The target is the VRR-NUC domain protein from Gemmata sp. SH-PL17.

Target sequence: MLTQAGVNPVLGLSEAKFQSKVTALATAEGWEWFHVYDSRLCPAGFPDLVVIRTGVLVVAELKVGRNKTTADQEKWLALFESIAGTRVFRWRPEHWFAIYAELTGKRN

Starting minibinder sequence: MDDDDDDFLPFSEESNASMAQLFSPLFEAFHKLARSGDDLAPSFLRGLRSEKFAAFSPRQQRIFIKVLRIVAEENGVDFDRVLRALS

Predicted complex (target, then binder):
Amino acid sequence: MLTQAGVNPVLGLSEAKFQSKVTALATAEGWEWFHVYDSRLCPAGFPDLVVIRTGVLVVAELKVGRNKTTADQEKWLALFESIAGTRVFRWRPEHWFAIYAELTGKRN
Amino acid sequence: MDDDDDDFLPFSEESNASMAQLFSPLFEAFHKLARSGDDLAPSFLRGLRSEKFAAFSPRQQRIFIKVLRIVAEENGVDFDRVLRALS
């Protein structure tokens, strides 16, 4: 769960494995969350990961490699960005330290 | 079989899809009703009274309610009044 300084444990992982590492960290740090990534019955572009603590909504698209957000994803991200207290991220494996800082209880 | 506490993440793809399915019509209603000025409280009550919500685990119910409260506060919906109407 913790990572060593200078060692990024998620570089090169598939998107599914990257998602599992992020959700495992969120669980270990006491966040409530849900993840939607096989969403045939969900609105197109609904965010991959929603992470919640009292009064704070974190919404993240998880991307690996050169993948970009779709137009549908940007519409949902914009909706969430309009909600006070919502933090919206496009997380990639390269951002592991920032992800770790956000989820370990850091609020600012 | 050892699928007890270690696997006490009741979080499955079907359960996640069910949460997104319940959120979807509420957010779509939010988008439409905010433009018309109509009251959003009935839509929130309908979601909270649904059989789908009742079938969620306690964890999923907490998550759903927390998201609804945040959205309600942005749009001037008195969420405590909505919750009182459920009793």
């Amino acid at each position: 769960m913790l990572t060593q300084a200078g060692v990024n444990p998620v570089l090169g992982l598939s998107e599914a494995k990257f998602q599992s590492k992020v959700t495992a960290l969120a669980t270990a740090e006491g966040w409530e969350w849900f993840h939607v990534y096989d969403s045939r019955l969900c609105p197109a572009g609904f965010p991959d990961l929603v992470v919640i603590r009292t009064g704070v909504l974190v919404v993240a698209e998880l991307k690996v490699g050169r993948n970009k957000t779709t137009a549908d994803q940007e519409k949902w991200l914009a909706l969430f960005e309009s909600i006070a207290g919502t933090r919206v991220f496009r997380w990639r494996p390269e951002h592991w330290f920032a992800i770790y800082a956000e989820l370990t209880g850091k609020r600012n | 079989m050892d699928d007890d506490d270690d696997d006490f993440l009741p979080f499955s793809e079907e359960s996640n899809a069910s949460m997104a399915q319940l959120f979807s019509p509420l957010f779509e209603a939010f988008h439409k009703l905010a433009r018309s000025g109509d009251d959003l409280a009935p839509s929130f009550l309908r979601g909270l009274r649904s059989e789908k919500f009742a079938a969620f685990s306690p964890r999923q119910q907490r998550i759903f309610i927390k998201v609804l409260r945040i959205v309600a506060e942005e749009n001037g919906v008195d969420f405590d009044r909505v919750l009182r109407a459920l009793s």

All structures and effects on binding described here are computed predictions, not measurements.

## Variant 1: N16→Q

Taken on its own, N16→Q in the binder's helix 1 appears to disfavor predicted binding. N16 rests against target H35 and hydrogen-bonds to its backbone, whereas the glutamine variant has no reliably predicted pose. The amide is retained, so its extra methylene may overshoot a backbone partner that has little freedom to move. The starting design remains the current lead.

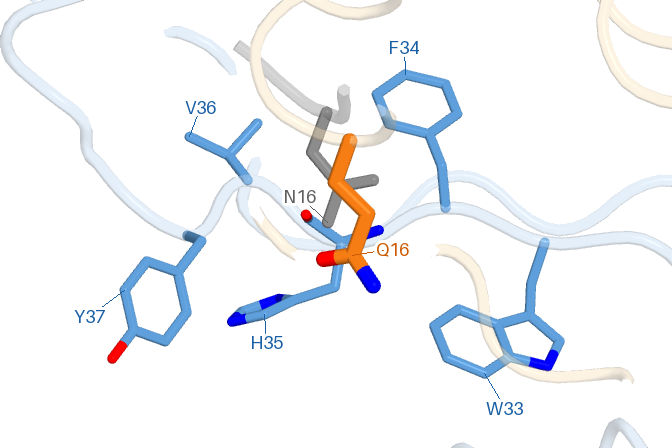
N16→Q with target W33, F34, H35, V36 and Y37, showing the old side chain in gray, the new one in orange and the target residues in blue. Each close-up shows one of several predicted models, with close polar atoms joined by dashes; the description keeps to bonds found in a majority of the models.

## Variant 2: A17→H

Against the target, the A17→H variant is predicted to perform far better than the current lead. In helix 1, A17 only grazes target C42, while histidine lies against both L41 and C42 in the same target loop. Binder I70 also gains a contact with target G85. The larger ring probably covers surface that a methyl group cannot reach, and H17 is carried forward.

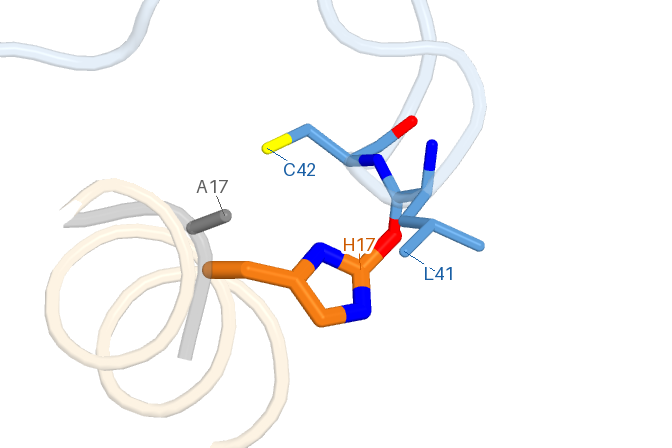
A17→H beside target L41 and C42.

## Variant 3: A20→V

A20→V is a large loss for predicted binding. A20, in helix 1, sits against the ring of target F46, and with valine the binder can no longer be placed with confidence. A close fit here may leave no room for two more methyl groups, so alanine stays.

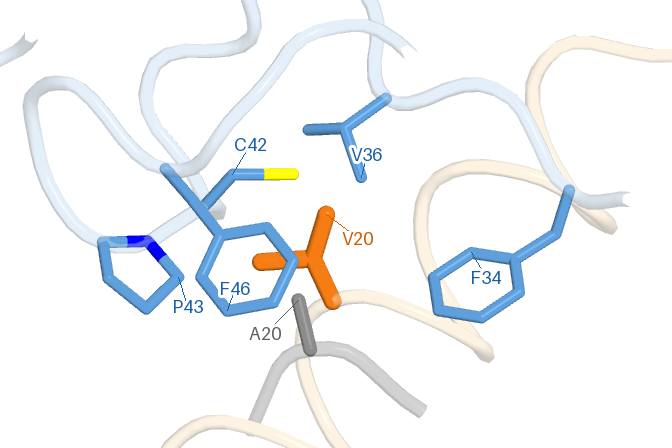
A20→V overlaid on the lead's pose, with target F34, V36, C42, P43 and F46.

## Variant 4: V67→I

If the binder is given V67→I, it will likely bind the target far worse in the model. V67, in helix 4, meets the hydrophobic target strand residues I52 and L57. Isoleucine has similar chemistry but yields no dependable complex, which suggests that valine already fills the available space.

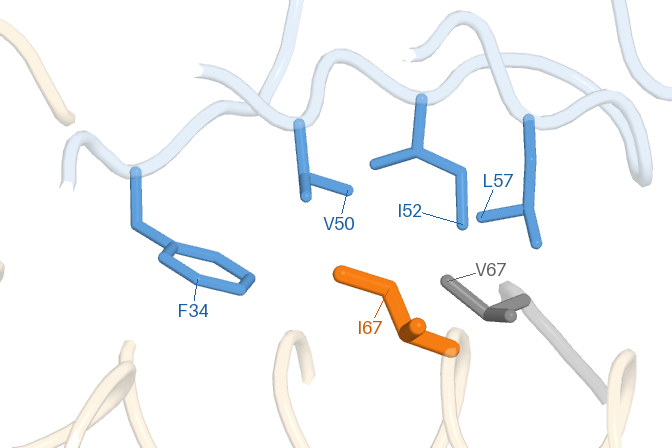
V67→I among target F34, V50, I52 and L57.

## Variant 5: N16→Q with H17 present

If you make N16→Q in the lead that now carries H17, predicted binding goes down sharply. Asparagine still hydrogen-bonds to the backbone of target H35, and glutamine again leaves the pose uncertain. The neighboring histidine does not seem to relax the preference for the shorter amide.

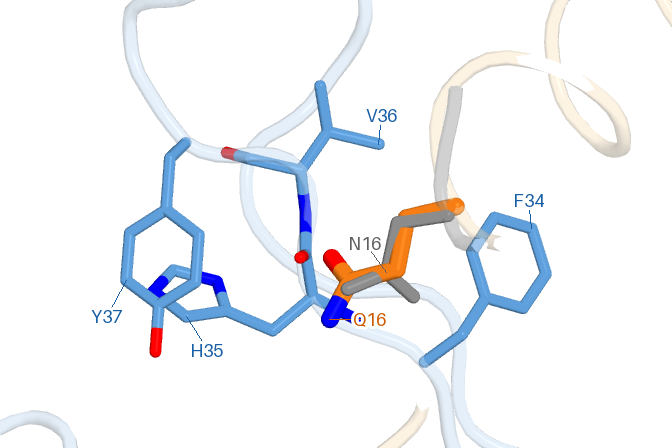
N16→Q overlaid on the lead's pose, with target F34, H35, V36 and Y37.

## Variant 6: H17→W

Introducing H17→W into the binder greatly lowers its predicted affinity. Histidine fits against target L41 and C42, but no trustworthy pose emerges for tryptophan. Since growth from alanine helps, this site seems to reward size only up to a point, and an indole may be too bulky for the loop. H17 stays.

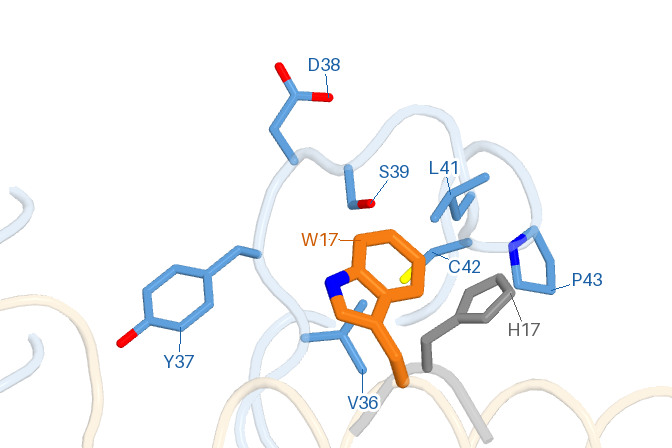
H17→W overlaid on the lead's pose, with target residues including Y37, D38, L41 and C42.

## Variant 7: S24→A

On its own, S24→A appears to favor binding in the model. S24, in helix 1, touches target P43 and W76, and alanine keeps both while adding F46. Elsewhere, binder H17 gains a hydrogen bond to the backbone of target D38, although binder E13 comes near the like charge of D38.

Alanine probably suits this cluster of rings because it brings no hydroxyl to bury, and it also favors a helix. A24 joins H17 in the current lead.

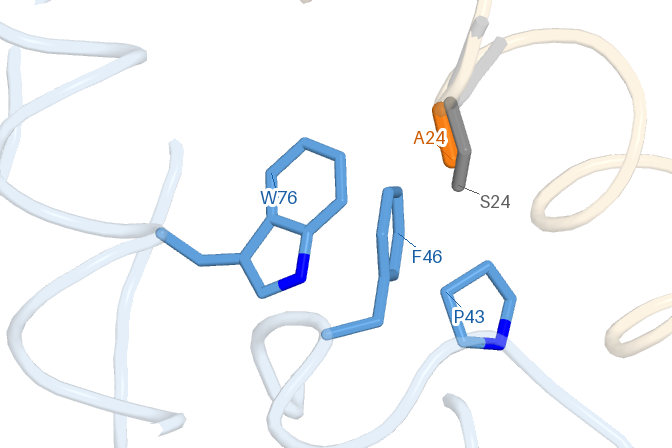
S24→A beside target P43, F46 and W76.

## Variant 8: H31→Q

The H31→Q variant is predicted to perform worse against the target than the current lead. At this helix 1 position, both side chains touch target L79 and hydrogen-bond to S82. The contacts therefore do not explain the decline, and H31 is retained.

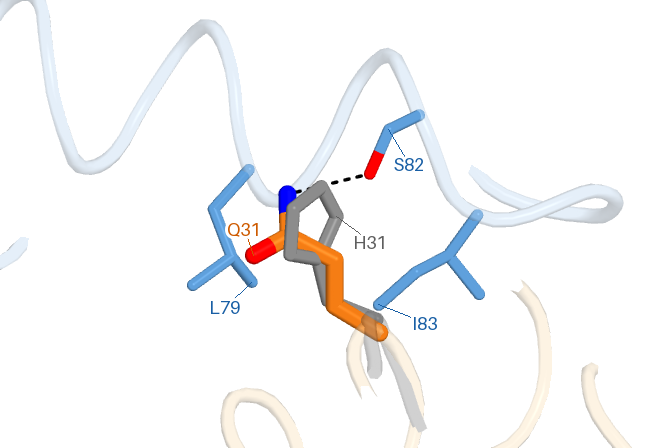
H31→Q beside target L79, S82 and I83.

## Variant 9: I70→V

I70→V is a gain for predicted binding. From helix 4, I70 contacts target G55, V56, L57 and G85. Valine keeps all but V56, and binder R62 gains packing against target E32. Glycines let a partner come close to the backbone, so a slightly shorter side chain may help the helix settle. V70 is carried forward with H17 and A24.

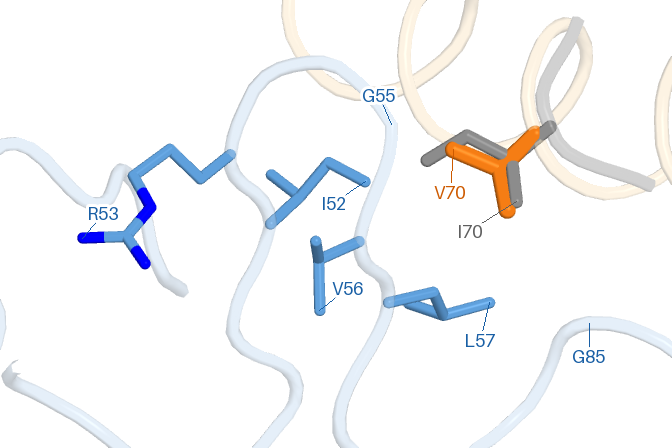
I70→V among target I52, R53, G55, V56, L57 and G85.

## Variant 10: A20→V with A24 and V70 present

Given A20→V, the updated lead is expected to bind the target far worse. This time there is a pose to inspect: alanine touches target C42 and F46, and valine adds F34. However, binder F23 loses target F46, and binder F8 loses target T27. Valine may act as a wedge, gaining a local contact at the expense of others, so A20 stays.

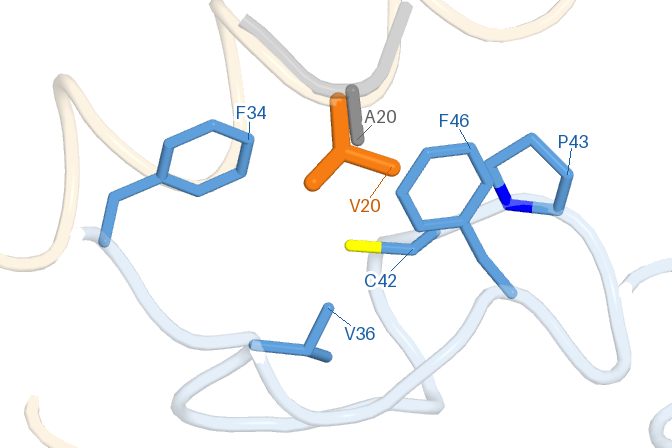
A20→V among target F34, V36, C42, P43 and F46.

## Variant 11: L40→I

If you make L40→I in this binder, computed binding goes down. The position lies in helix 2, where neither residue makes a lasting contact with the target, so the interface offers no explanation. A β-branched side chain might disturb the binder's own fold, and leucine is kept.

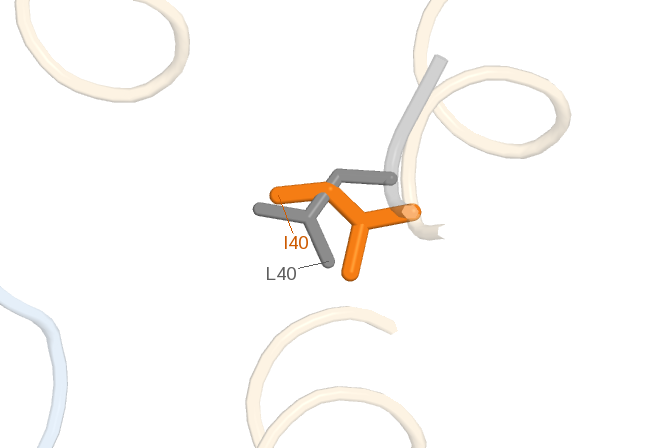
L40→I, with no target residue near enough to be drawn.

## Variant 12: N75→V

Introducing N75→V strongly lowers the binder's modelled affinity. N75, in helix 4, hydrogen-bonds to the backbone of target A84, while the valine variant finds no convincing placement. Valine's side chain cannot form that bond, which is a plausible cause.

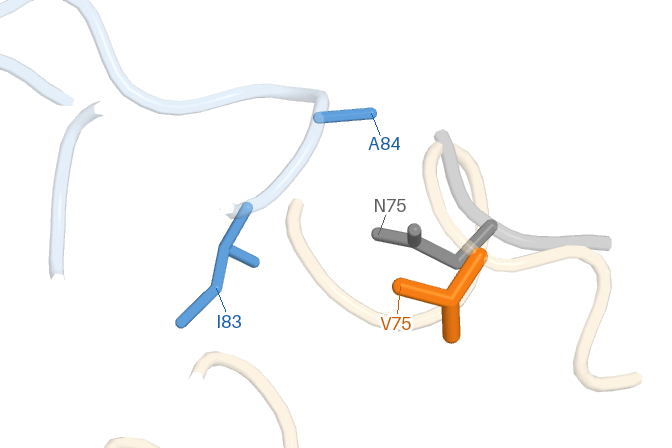
N75→V overlaid on the lead's pose, with target I83 and A84.

## Variant 13: N75→R

Taken alone, N75→R appears to weigh heavily against predicted binding. In place of asparagine's bond to the target A84 backbone, there is no well-defined complex. Arginine can donate hydrogen bonds, so polarity alone seems insufficient. Together with the valine result, this points to a need for a short polar side chain, and N75 stays.

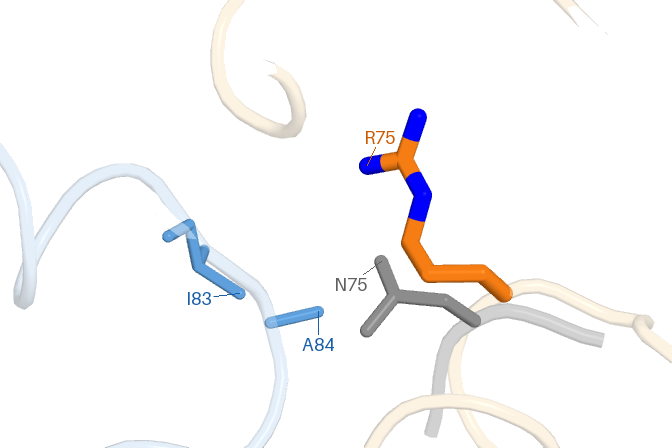
N75→R overlaid on the lead's pose, with target I83 and A84.

## Variant 14: V70→A

Against the target, the V70→A variant is predicted to perform far worse than the current lead. Valine covers target G55, L57 and G85, whereas alanine leaves the binder's position unresolved. Trimming isoleucine to valine helps, but trimming further probably removes too much hydrophobic surface. V70 is retained.

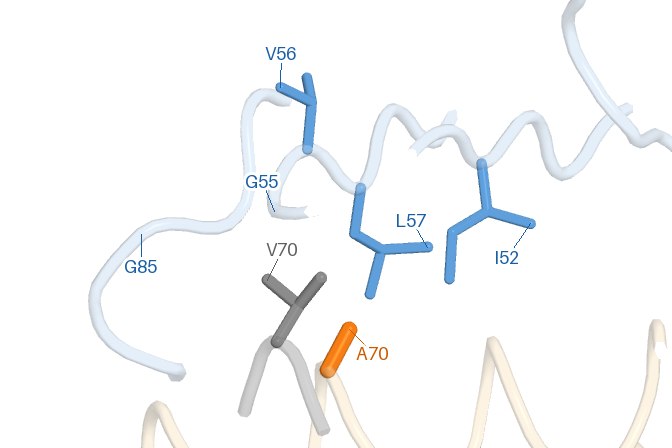
V70→A among target I52, G55, V56, L57 and G85.

## Variant 15: M19→L

M19→L is a large loss for modelled binding. Both residues reach target F34 from helix 1, but with leucine the binder's preceding loop loses two contacts: F8 with target T27, and P10 with target W33. Flexible, unbranched methionine may allow a fit that branched leucine shifts, so M19 stays.

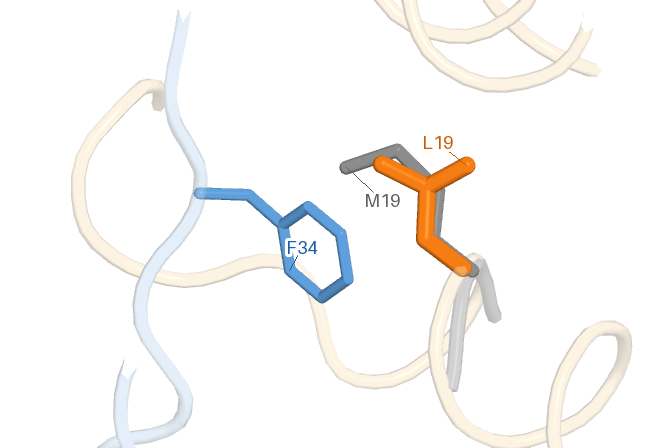
M19→L beside target F34.

## Variant 16: F27→S

If the binder is given F27→S, it is expected to bind the target far worse. F27, in helix 1, nestles against target F80 and I83, and the serine variant has no reliable pose. A small polar side chain probably cannot cover this hydrophobic patch as the ring does, and the replacement is dropped.

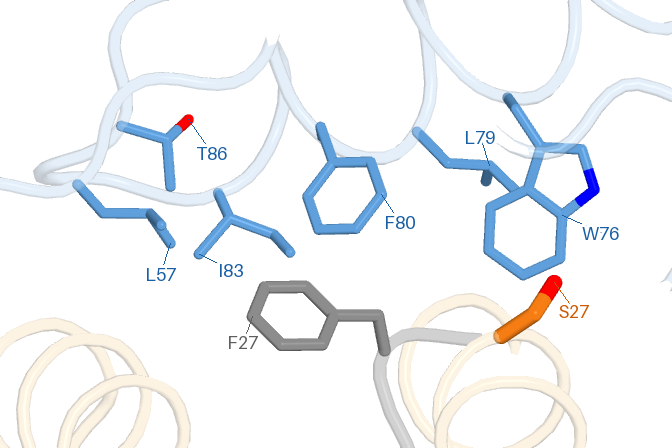
F27→S among target L57, W76, L79, F80, I83 and T86.

## Variant 17: F30→R

If you make F30→R, predicted binding falls steeply. F30, also in helix 1, leans on target I83, but with arginine the arrangement of the complex becomes uncertain. Putting a charge against a nonpolar side chain is probably costly, and losing the ring may also loosen the binder's own packing. F30 stays.

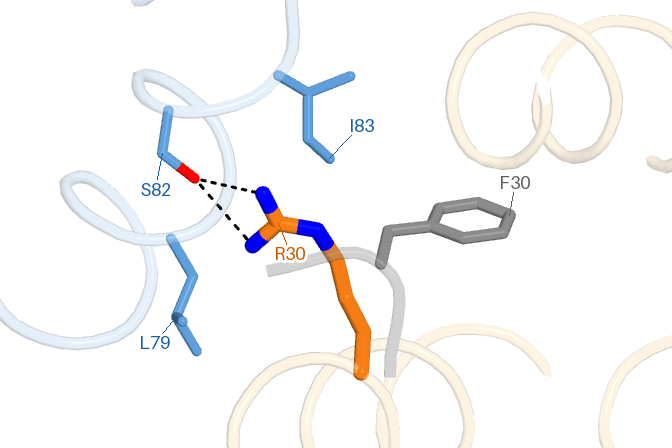
F30→R beside target L79, S82 and I83.

## The resulting design

The best design overall combines A17→H, S24→A and I70→V. It has a confidently modelled interface and is predicted to bind far better than the starting design.

Final sequence: MDDDDDDFLPFSEESNHSMAQLFAPLFEAFHKLARSGDDLAPSFLRGLRSEKFAAFSPRQQRIFIKVLRVVAEENGVDFDRVLRALS

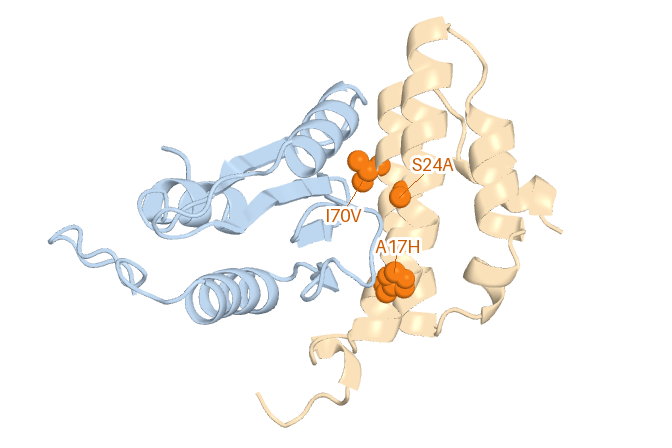
The whole final complex, with the target in pale blue, the binder in pale orange and the side chains that differ from the start as orange spheres.

## What this target wants from a binder

The predictions favor a largely hydrophobic face built from binder helices 1 and 4, with closely matched side-chain sizes. Along helix 1, they favor flexible M19 against target F34, a medium-sized ring at H17 against target L41 and C42, and small alanines at 20 and 24 near target F46. Aromatic F27 covers target F80 and I83, and F30 joins it on I83. In helix 4, valine is preferred at 67, against target I52 and L57, and at 70, against target G55, L57 and G85.

The favored polar contacts come from short amides, with binder N16 and N75 bonding to the backbones of target H35 and A84, and from H31 bonding to target S82. Binder R62 and K66 form salt bridges with target E32, and binder F8, P10, F11 and F23 add packing, though no variant tests these positions.

The predictions disfavor extra bulk at binder positions 20 and 67, tryptophan at 17, alanine at 70, and the polar replacements tried at 27 and 30. They also disfavor longer side chains at either asparagine and a nonpolar one at 75. Even modest replacements such as M19→L, H31→Q and L40→I lower computed binding, so keeping a residue's own contacts or chemical class does not ensure an equally good design.